# Side-chain requirements of a minibinder for ubiquitin-like protein 5

The target is ubiquitin-like protein 5 from the nematode class Chromadorea, or possibly one domain of it.

Target sequence: MASQTQGIQQLLAAEKRAAEKINEARKRKNQHLSPSEASKPLFSDRFRRVPKPVKMIEVTVNDRLGKKVRVKCNPNDTIGDLKKLIAAQTGTRHEKIVLKKWYVIYKDHITLMDYEIHDGFNFELYYQ

Starting binder, 75 residues: GPPDEESPEEAAEIERLAAELQALIRENGGSKFMENLERPEAEEARERFHRIVDRFNKLDSPAGGRRLQRILAAL

Predicted starting complex, target first:
Amino acid sequence: MASQTQGIQQLLAAEKRAAEKINEARKRKNQHLSPSEASKPLFSDRFRRVPKPVKMIEVTVNDRLGKKVRVKCNPNDTIGDLKKLIAAQTGTRHEKIVLKKWYVIYKDHITLMDYEIHDGFNFELYYQ
Amino acid sequence: GPPDEESPEEAAEIERLAAELQALIRENGGSKFMENLERPEAEEARERFHRIVDRFNKLDSPAGGRRLQRILAAL
Repeated sequence: MASQTQGIQQLLAAEKRAAEKINEARKRKNQHLSPSEASKPLFSDRFRRVPKPVKMIEVTVNDRLGKKVRVKCNPNDTIGDLKKLIAAQTGTRHEKIVLKKWYVIYKDHITLMDYEIHDGFNFELYYQ
Repeated sequence: GPPDEESPEEAAEIERLAAELQALIRENGGSKFMENLERPEAEEARERFHRIVDRFNKLDSPAGGRRLQRILAAL
């Protein structure tokens, strides 16, 4: 048996690249598992590599009357997306919402991540 | 497009606004700037501060807002 192919596999797998692809080599051996278990499509999906999700964060939004709203959101959400989440929780129109902090007005098309907003951040809520 | 790239013109404006804001802060007490702005006699400094803030907030990229926030957070 060609040790070249094992060495190549180990080199490719050693990257790991491989760290995640090694699971796939193990899954090739798993192909001869019983057909009924292999026919459970969600079992292999439970072990399927998905892109690592960005962890959700929770932000707070305080209005000028002291009312506080907590919102779970994705760092890849834009400020516009966040305004829609706030609007749904408060019964307001997202177009009327202005989010500020320390005089910075947060712009709709920019993501929370690009603004470096992290879990626990507090926005000041204003209405236009 | 890349979300945080500012034009050379915008970058130059950010540097001008940052210099104007930092000068205003130095003229008005440095670390006590925000406290000093609350005084009744500071009306001219408050108006100048808000004009600088308005110019920052008119920039299209996140770089202006990040710079403004960084300057104020350092107080």

The site considered here runs from target K101 to E116 and is mostly loop, with D114 and Y115 in a helix. All structures and outcomes are computed predictions, and no affinity has been measured. The starting binder, which has no reliable modelled pose, is the initial running best. Mutations always refer to the binder.

## 1. R66N

If R66N is introduced, the predicted verdict for binding is a large improvement. A defined pose emerges, with N66 in helix 4 hydrogen-bonding to the backbone of target D114. A short amide may suit this close approach better than a long, flexible arginine. This design becomes the running best.

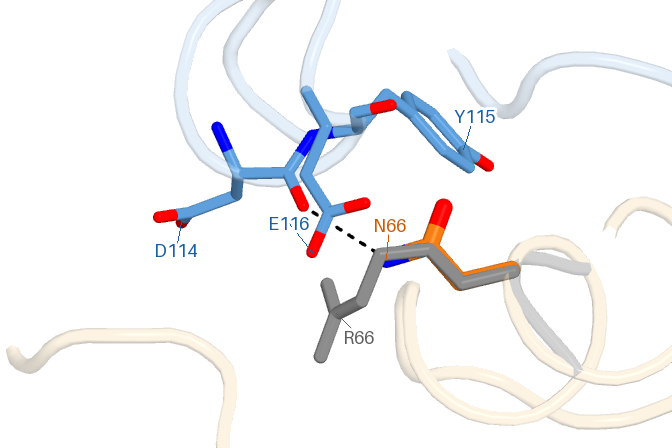
R66N near target D114, Y115 and E116, with the old binder overlaid on the new pose (old side chain gray, new orange, target residues blue). Each close-up shows one of several predicted models, with close polar atoms joined by dashes; the discussion ignores those that don't recur across predictions.

## 2. N57P

N57P is worth a look because it severely impairs predicted binding. N57, in helix 3, hydrogen-bonds to the backbone of target Y103 and I105, rests against I105, and makes a backbone hydrogen bond to K107. Proline lacks the side-chain amide and may distort the helix. No reliable pose remains, and N57 stays.

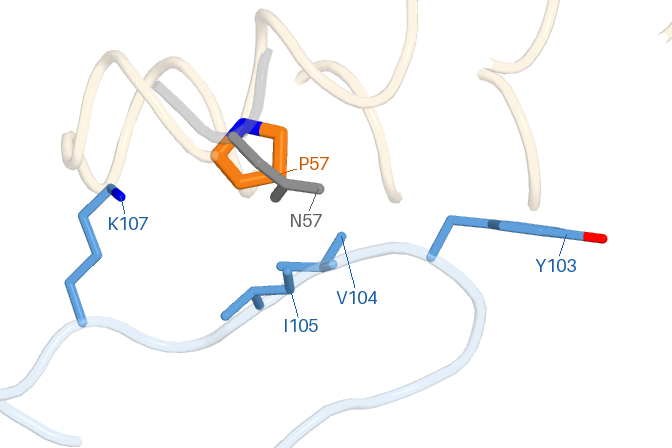
N57P overlaid on the earlier pose, with target Y103, V104, I105 and K107.

## 3. R70G

Against the target, R70G makes for a worse predicted binder. R70, in helix 4, forms a salt bridge with target E116, whereas glycine holds no lasting contact and the pose shifts. The lost charge pair probably matters, as may glycine's weak helix propensity. R70 is retained.

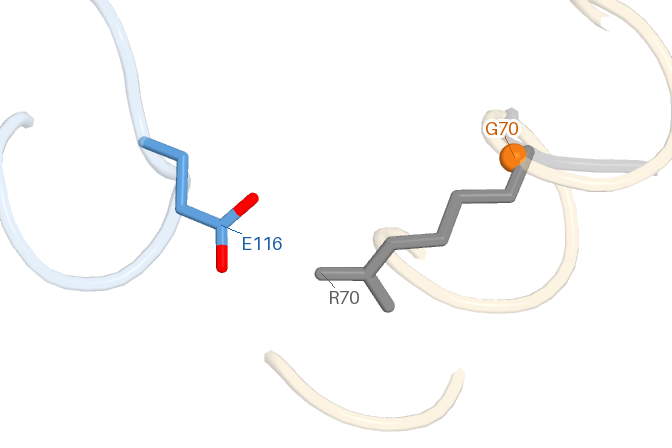
R70G with target E116.

## 4. N57S

With N57S, the binder is likely far poorer than the running best, and the model cannot place it with confidence. Serine can hydrogen-bond, but is probably too short to bridge the backbone of target Y103 and I105 as asparagine does. The mutation is dropped.

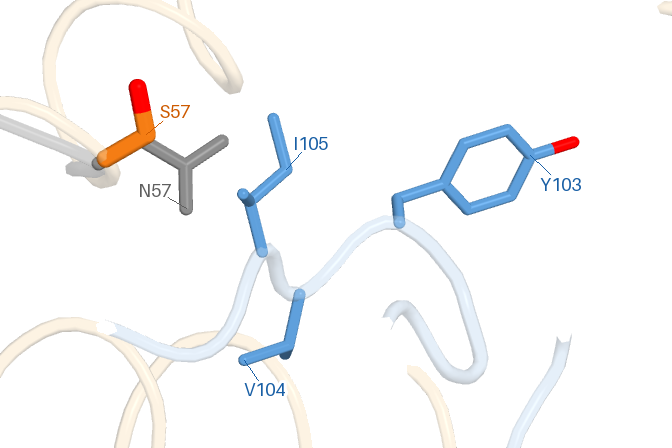
N57S with target Y103, V104 and I105.

## 5. N57E

If N57E is introduced, binding is expected to suffer greatly. Again no dependable pose is found. Glutamate is longer than asparagine and its carboxylate cannot donate hydrogen bonds, so it plausibly fails to satisfy the target's backbone carbonyls. N57 remains.

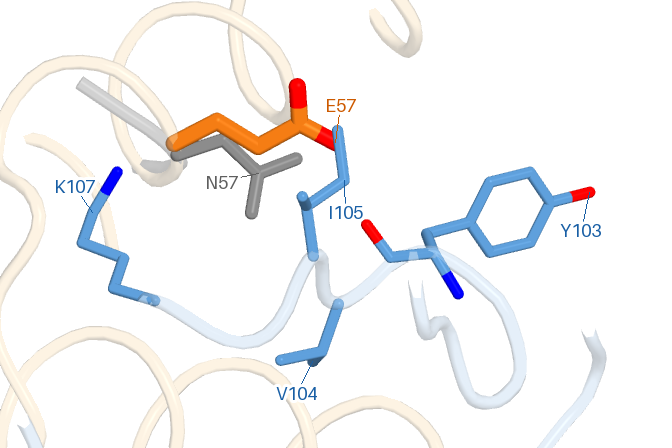
N57E overlaid on the earlier pose, with target Y103, V104, I105 and K107.

## 6. N57Q and P62S

The pair N57Q and P62S sharply weakens predicted binding. It lengthens the amide at 57 and removes the helix 4 proline that lies against target I110, D114 and Y115. The pose becomes uncertain, but this design alone cannot apportion the loss. Neither mutation is kept.

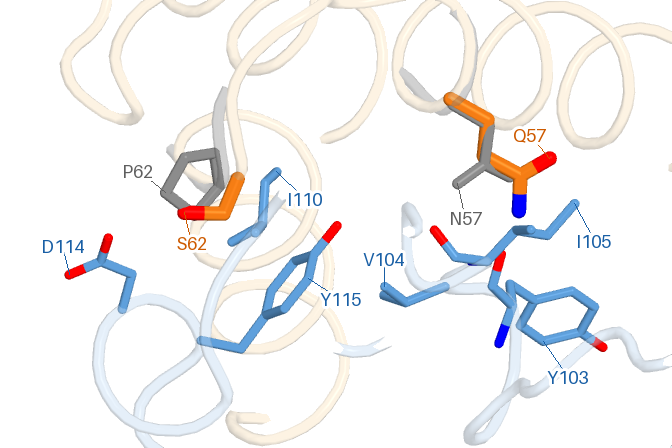
N57Q and P62S overlaid on the earlier pose, with target Y103, V104, I105, I110, D114 and Y115.

## 7. G1D and P62D

Together, G1D and P62D make for a far worse predicted binder, without a settled pose. G1 sits in a loop with no persistent target contact, so suspicion falls on P62D, which replaces a nonpolar ring with a negative charge beside target D114. That effect is not isolated, and both mutations are discarded.

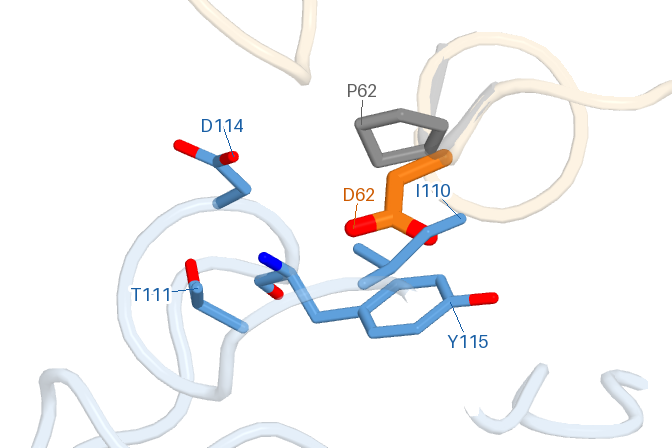
P62D overlaid on the earlier pose, with target I110, T111, D114 and Y115.

## 8. F56L

F56L gives a binder that is likely poorer than the running best. Neither side chain at this helix 3 position steadily touches the target. Elsewhere, binder H50 gains contact with target Y103 while binder L72 loses it. The phenylalanine may support the interface indirectly, through packing within the binder, and it stays.

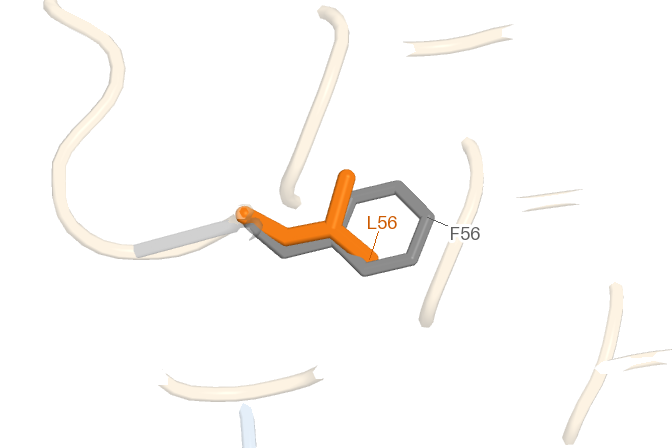
F56L, with the old binder overlaid on the new pose and no target residue close enough to draw.

## 9. N57Q

If N57Q is introduced alone, the predicted verdict is impairment. Glutamine preserves the contacts with target I105 and K107 but loses the hydrogen bond to Y103. The pose shifts: binder N66 reaches target E116, but binder D60 loses its backbone bond to H109, and binder L68 and L72 leave Y103.

The extra methylene apparently upsets the spacing, and N57 is kept. Because this loss is milder than in design 6, P62S probably contributed there.

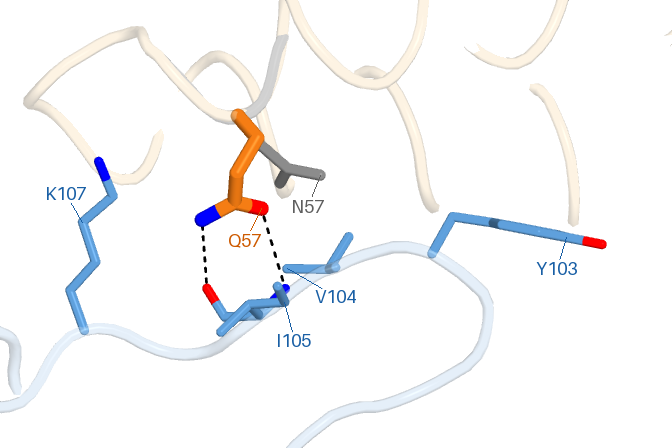
N57Q with target Y103, V104, I105 and K107, the old binder overlaid on the new pose.

## 10. K58S and Q69L

The pair K58S and Q69L improves predicted binding. K58, in helix 3, only grazes target K107, and serine makes no steady contact. In helix 4, L69 lies against target V104 as glutamine did, though the pose shifts. Leucine may be a better hydrophobic partner for valine, and removing lysine may ease repulsion from K107, but the effects cannot be separated. Both enter the running best.

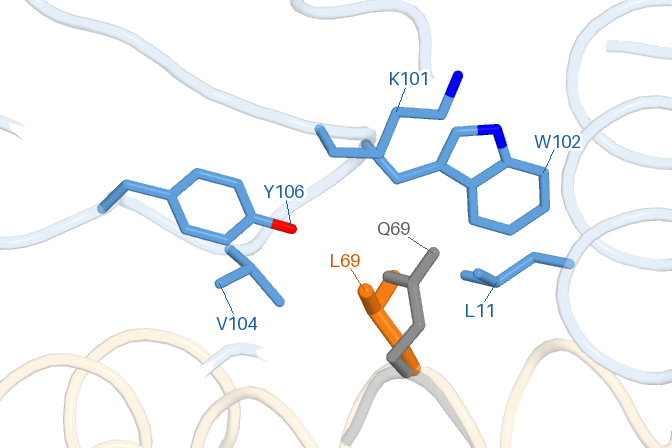
Q69L with target L11, K101, W102, V104 and Y106, the old binder overlaid on the new pose.

## 11. N66R

Against the target, the reversion N66R makes for a much worse predicted binder. Arginine keeps the hydrogen bond to the backbone of target D114 and trades packing on Y115 for packing and a salt bridge with E116. These contacts do not readily explain so large a loss, but the result agrees with design 1. N66 stays.

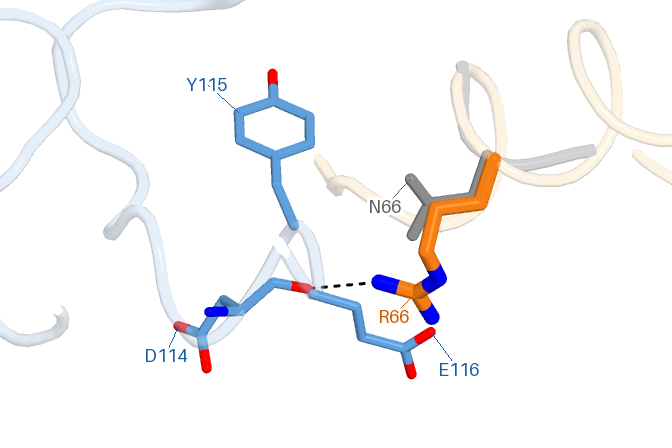
N66R with target D114, Y115 and E116.

## 12. L68K

With L68K, the binder is likely far poorer than the running best. L68, in helix 4, nestles against target Y103 and V104, and with lysine no convincing pose is found. Placing a charge in this hydrophobic contact is presumably costly, so leucine is retained.

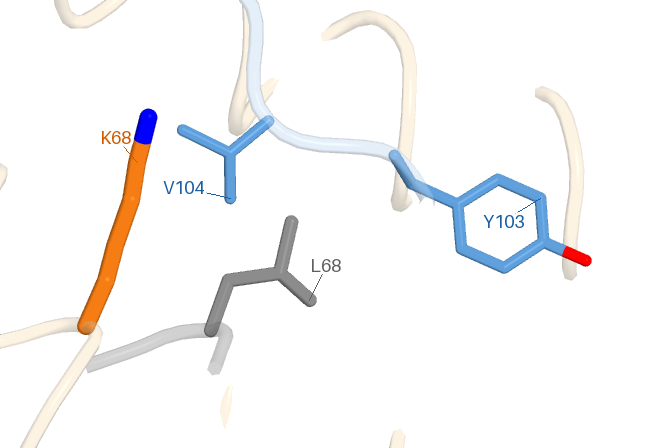
L68K overlaid on the earlier pose, with target Y103 and V104.

## 13. V53M

If V53M is introduced, predicted binding declines. Both side chains reach target Y103 from helix 3, but with methionine, binder L68 and L72 lose contact with that ring. The longer side chain may crowd out its neighbours. V53 is kept.

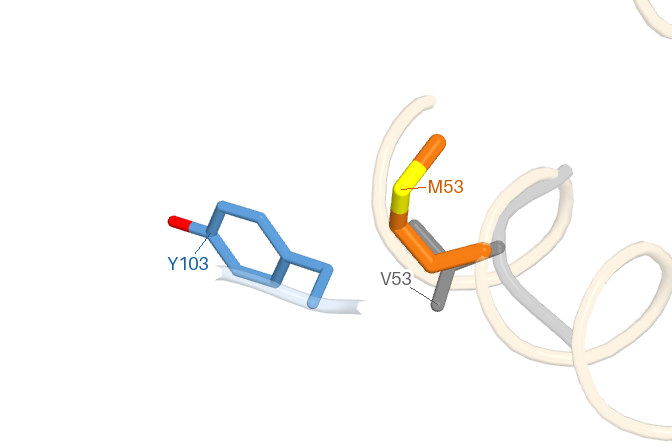
V53M with target Y103.

## 14. M34V and A73W

Combining M34V and A73W greatly impairs predicted binding. M34, in helix 2, lies on target W102 and Y103, whereas valine meets Q9. A73, in helix 4, just brushes target L12, whereas tryptophan spreads over L12, E15 and K16. The pose shifts, and binder E38 packs against target Q6 and hydrogen-bonds to its backbone. These contacts near the target's N terminus seem a poor exchange for the aromatic pair, though either mutation could be responsible. Both are dropped.

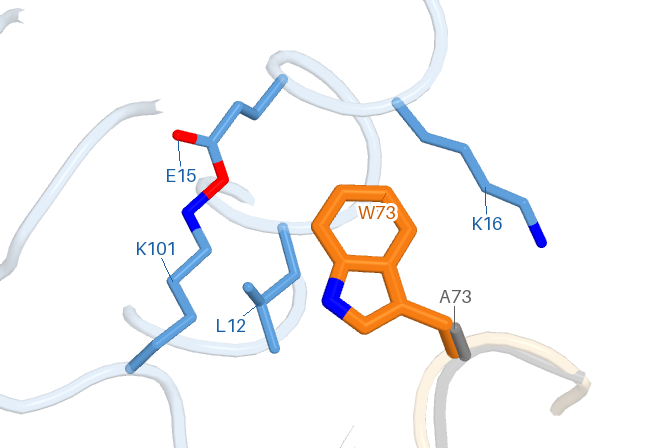
A73W with target L12, E15, K16 and K101, the old binder overlaid on the new pose.

## 15. L72H

Against the target, L72H makes for a better predicted binder. L72, in helix 4, touches target W102 and Y103, while histidine touches only W102. Binder F49 and L68 now also meet W102, and binder M34 releases Y103. The gain plausibly comes from fuller packing around the tryptophan. This design becomes the running best.

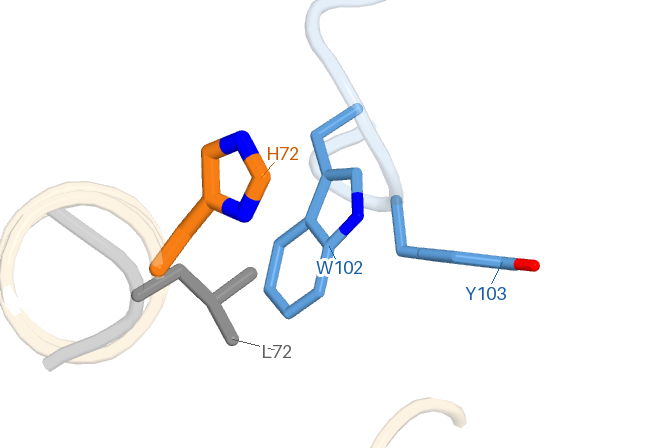
L72H with target W102 and Y103.

## 16. N57E and L69Q

With N57E and L69Q, the binder is likely far poorer than the running best and has no reliable pose. The mutations remove the amide that bonds to the target backbone and the leucine resting on target K101 and V104. N57E alone abolished the pose in design 5, so little can be concluded about L69Q. Neither is kept.

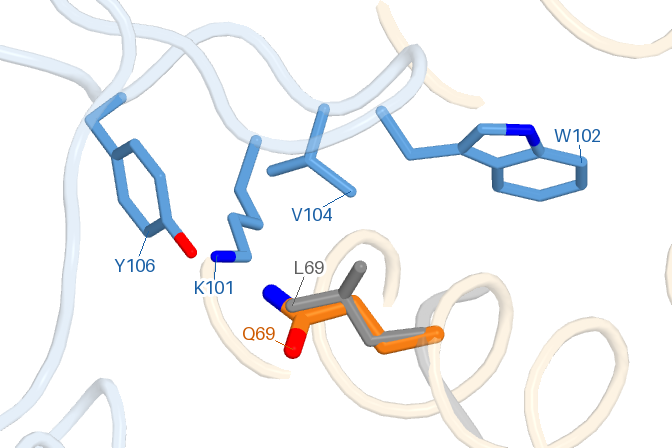
L69Q overlaid on the earlier pose, with target K101, W102, V104 and Y106.

## What the predictions favor

The best overall is design 15, carrying K58S, R66N, Q69L and L72H. It has a confidently modelled interface and is predicted to bind far better than the start.

Final sequence: GPPDEESPEEAAEIERLAAELQALIRENGGSKFMENLERPEAEEARERFHRIVDRFNSLDSPAGGNRLLRIHAAL

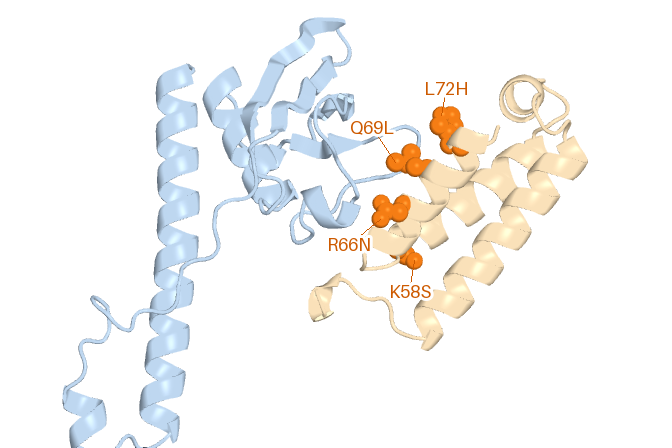
The final complex, with the target pale blue, the binder pale orange and side chains that differ from the start as orange spheres.

The predictions favor short amides facing the target's exposed backbone: binder N57 at Y103 and I105, and binder N66 at D114. Every replacement tried at these positions fares worse. Binder D60 adds a backbone bond to target H109, P62 fits against I110, D114 and Y115, and R70 supplies a positive partner for E116.

Target W102, Y103 and V104 call for closely fitted nonpolar or aromatic side chains. Binder M34, F49, H50, V53, L68, L69 and H72 provide them, with F56 probably helping indirectly.

The models argue against charge at 57 or 68, a longer side chain at 53, 57 or 66, glycine at 70 and, less certainly, polar replacements for P62. Binder D4 remains near the like-charged target D114, an untested liability. Extra contacts, even a salt bridge, do not by themselves improve predicted binding, and this site appears to reward side chains of the right length and chemistry.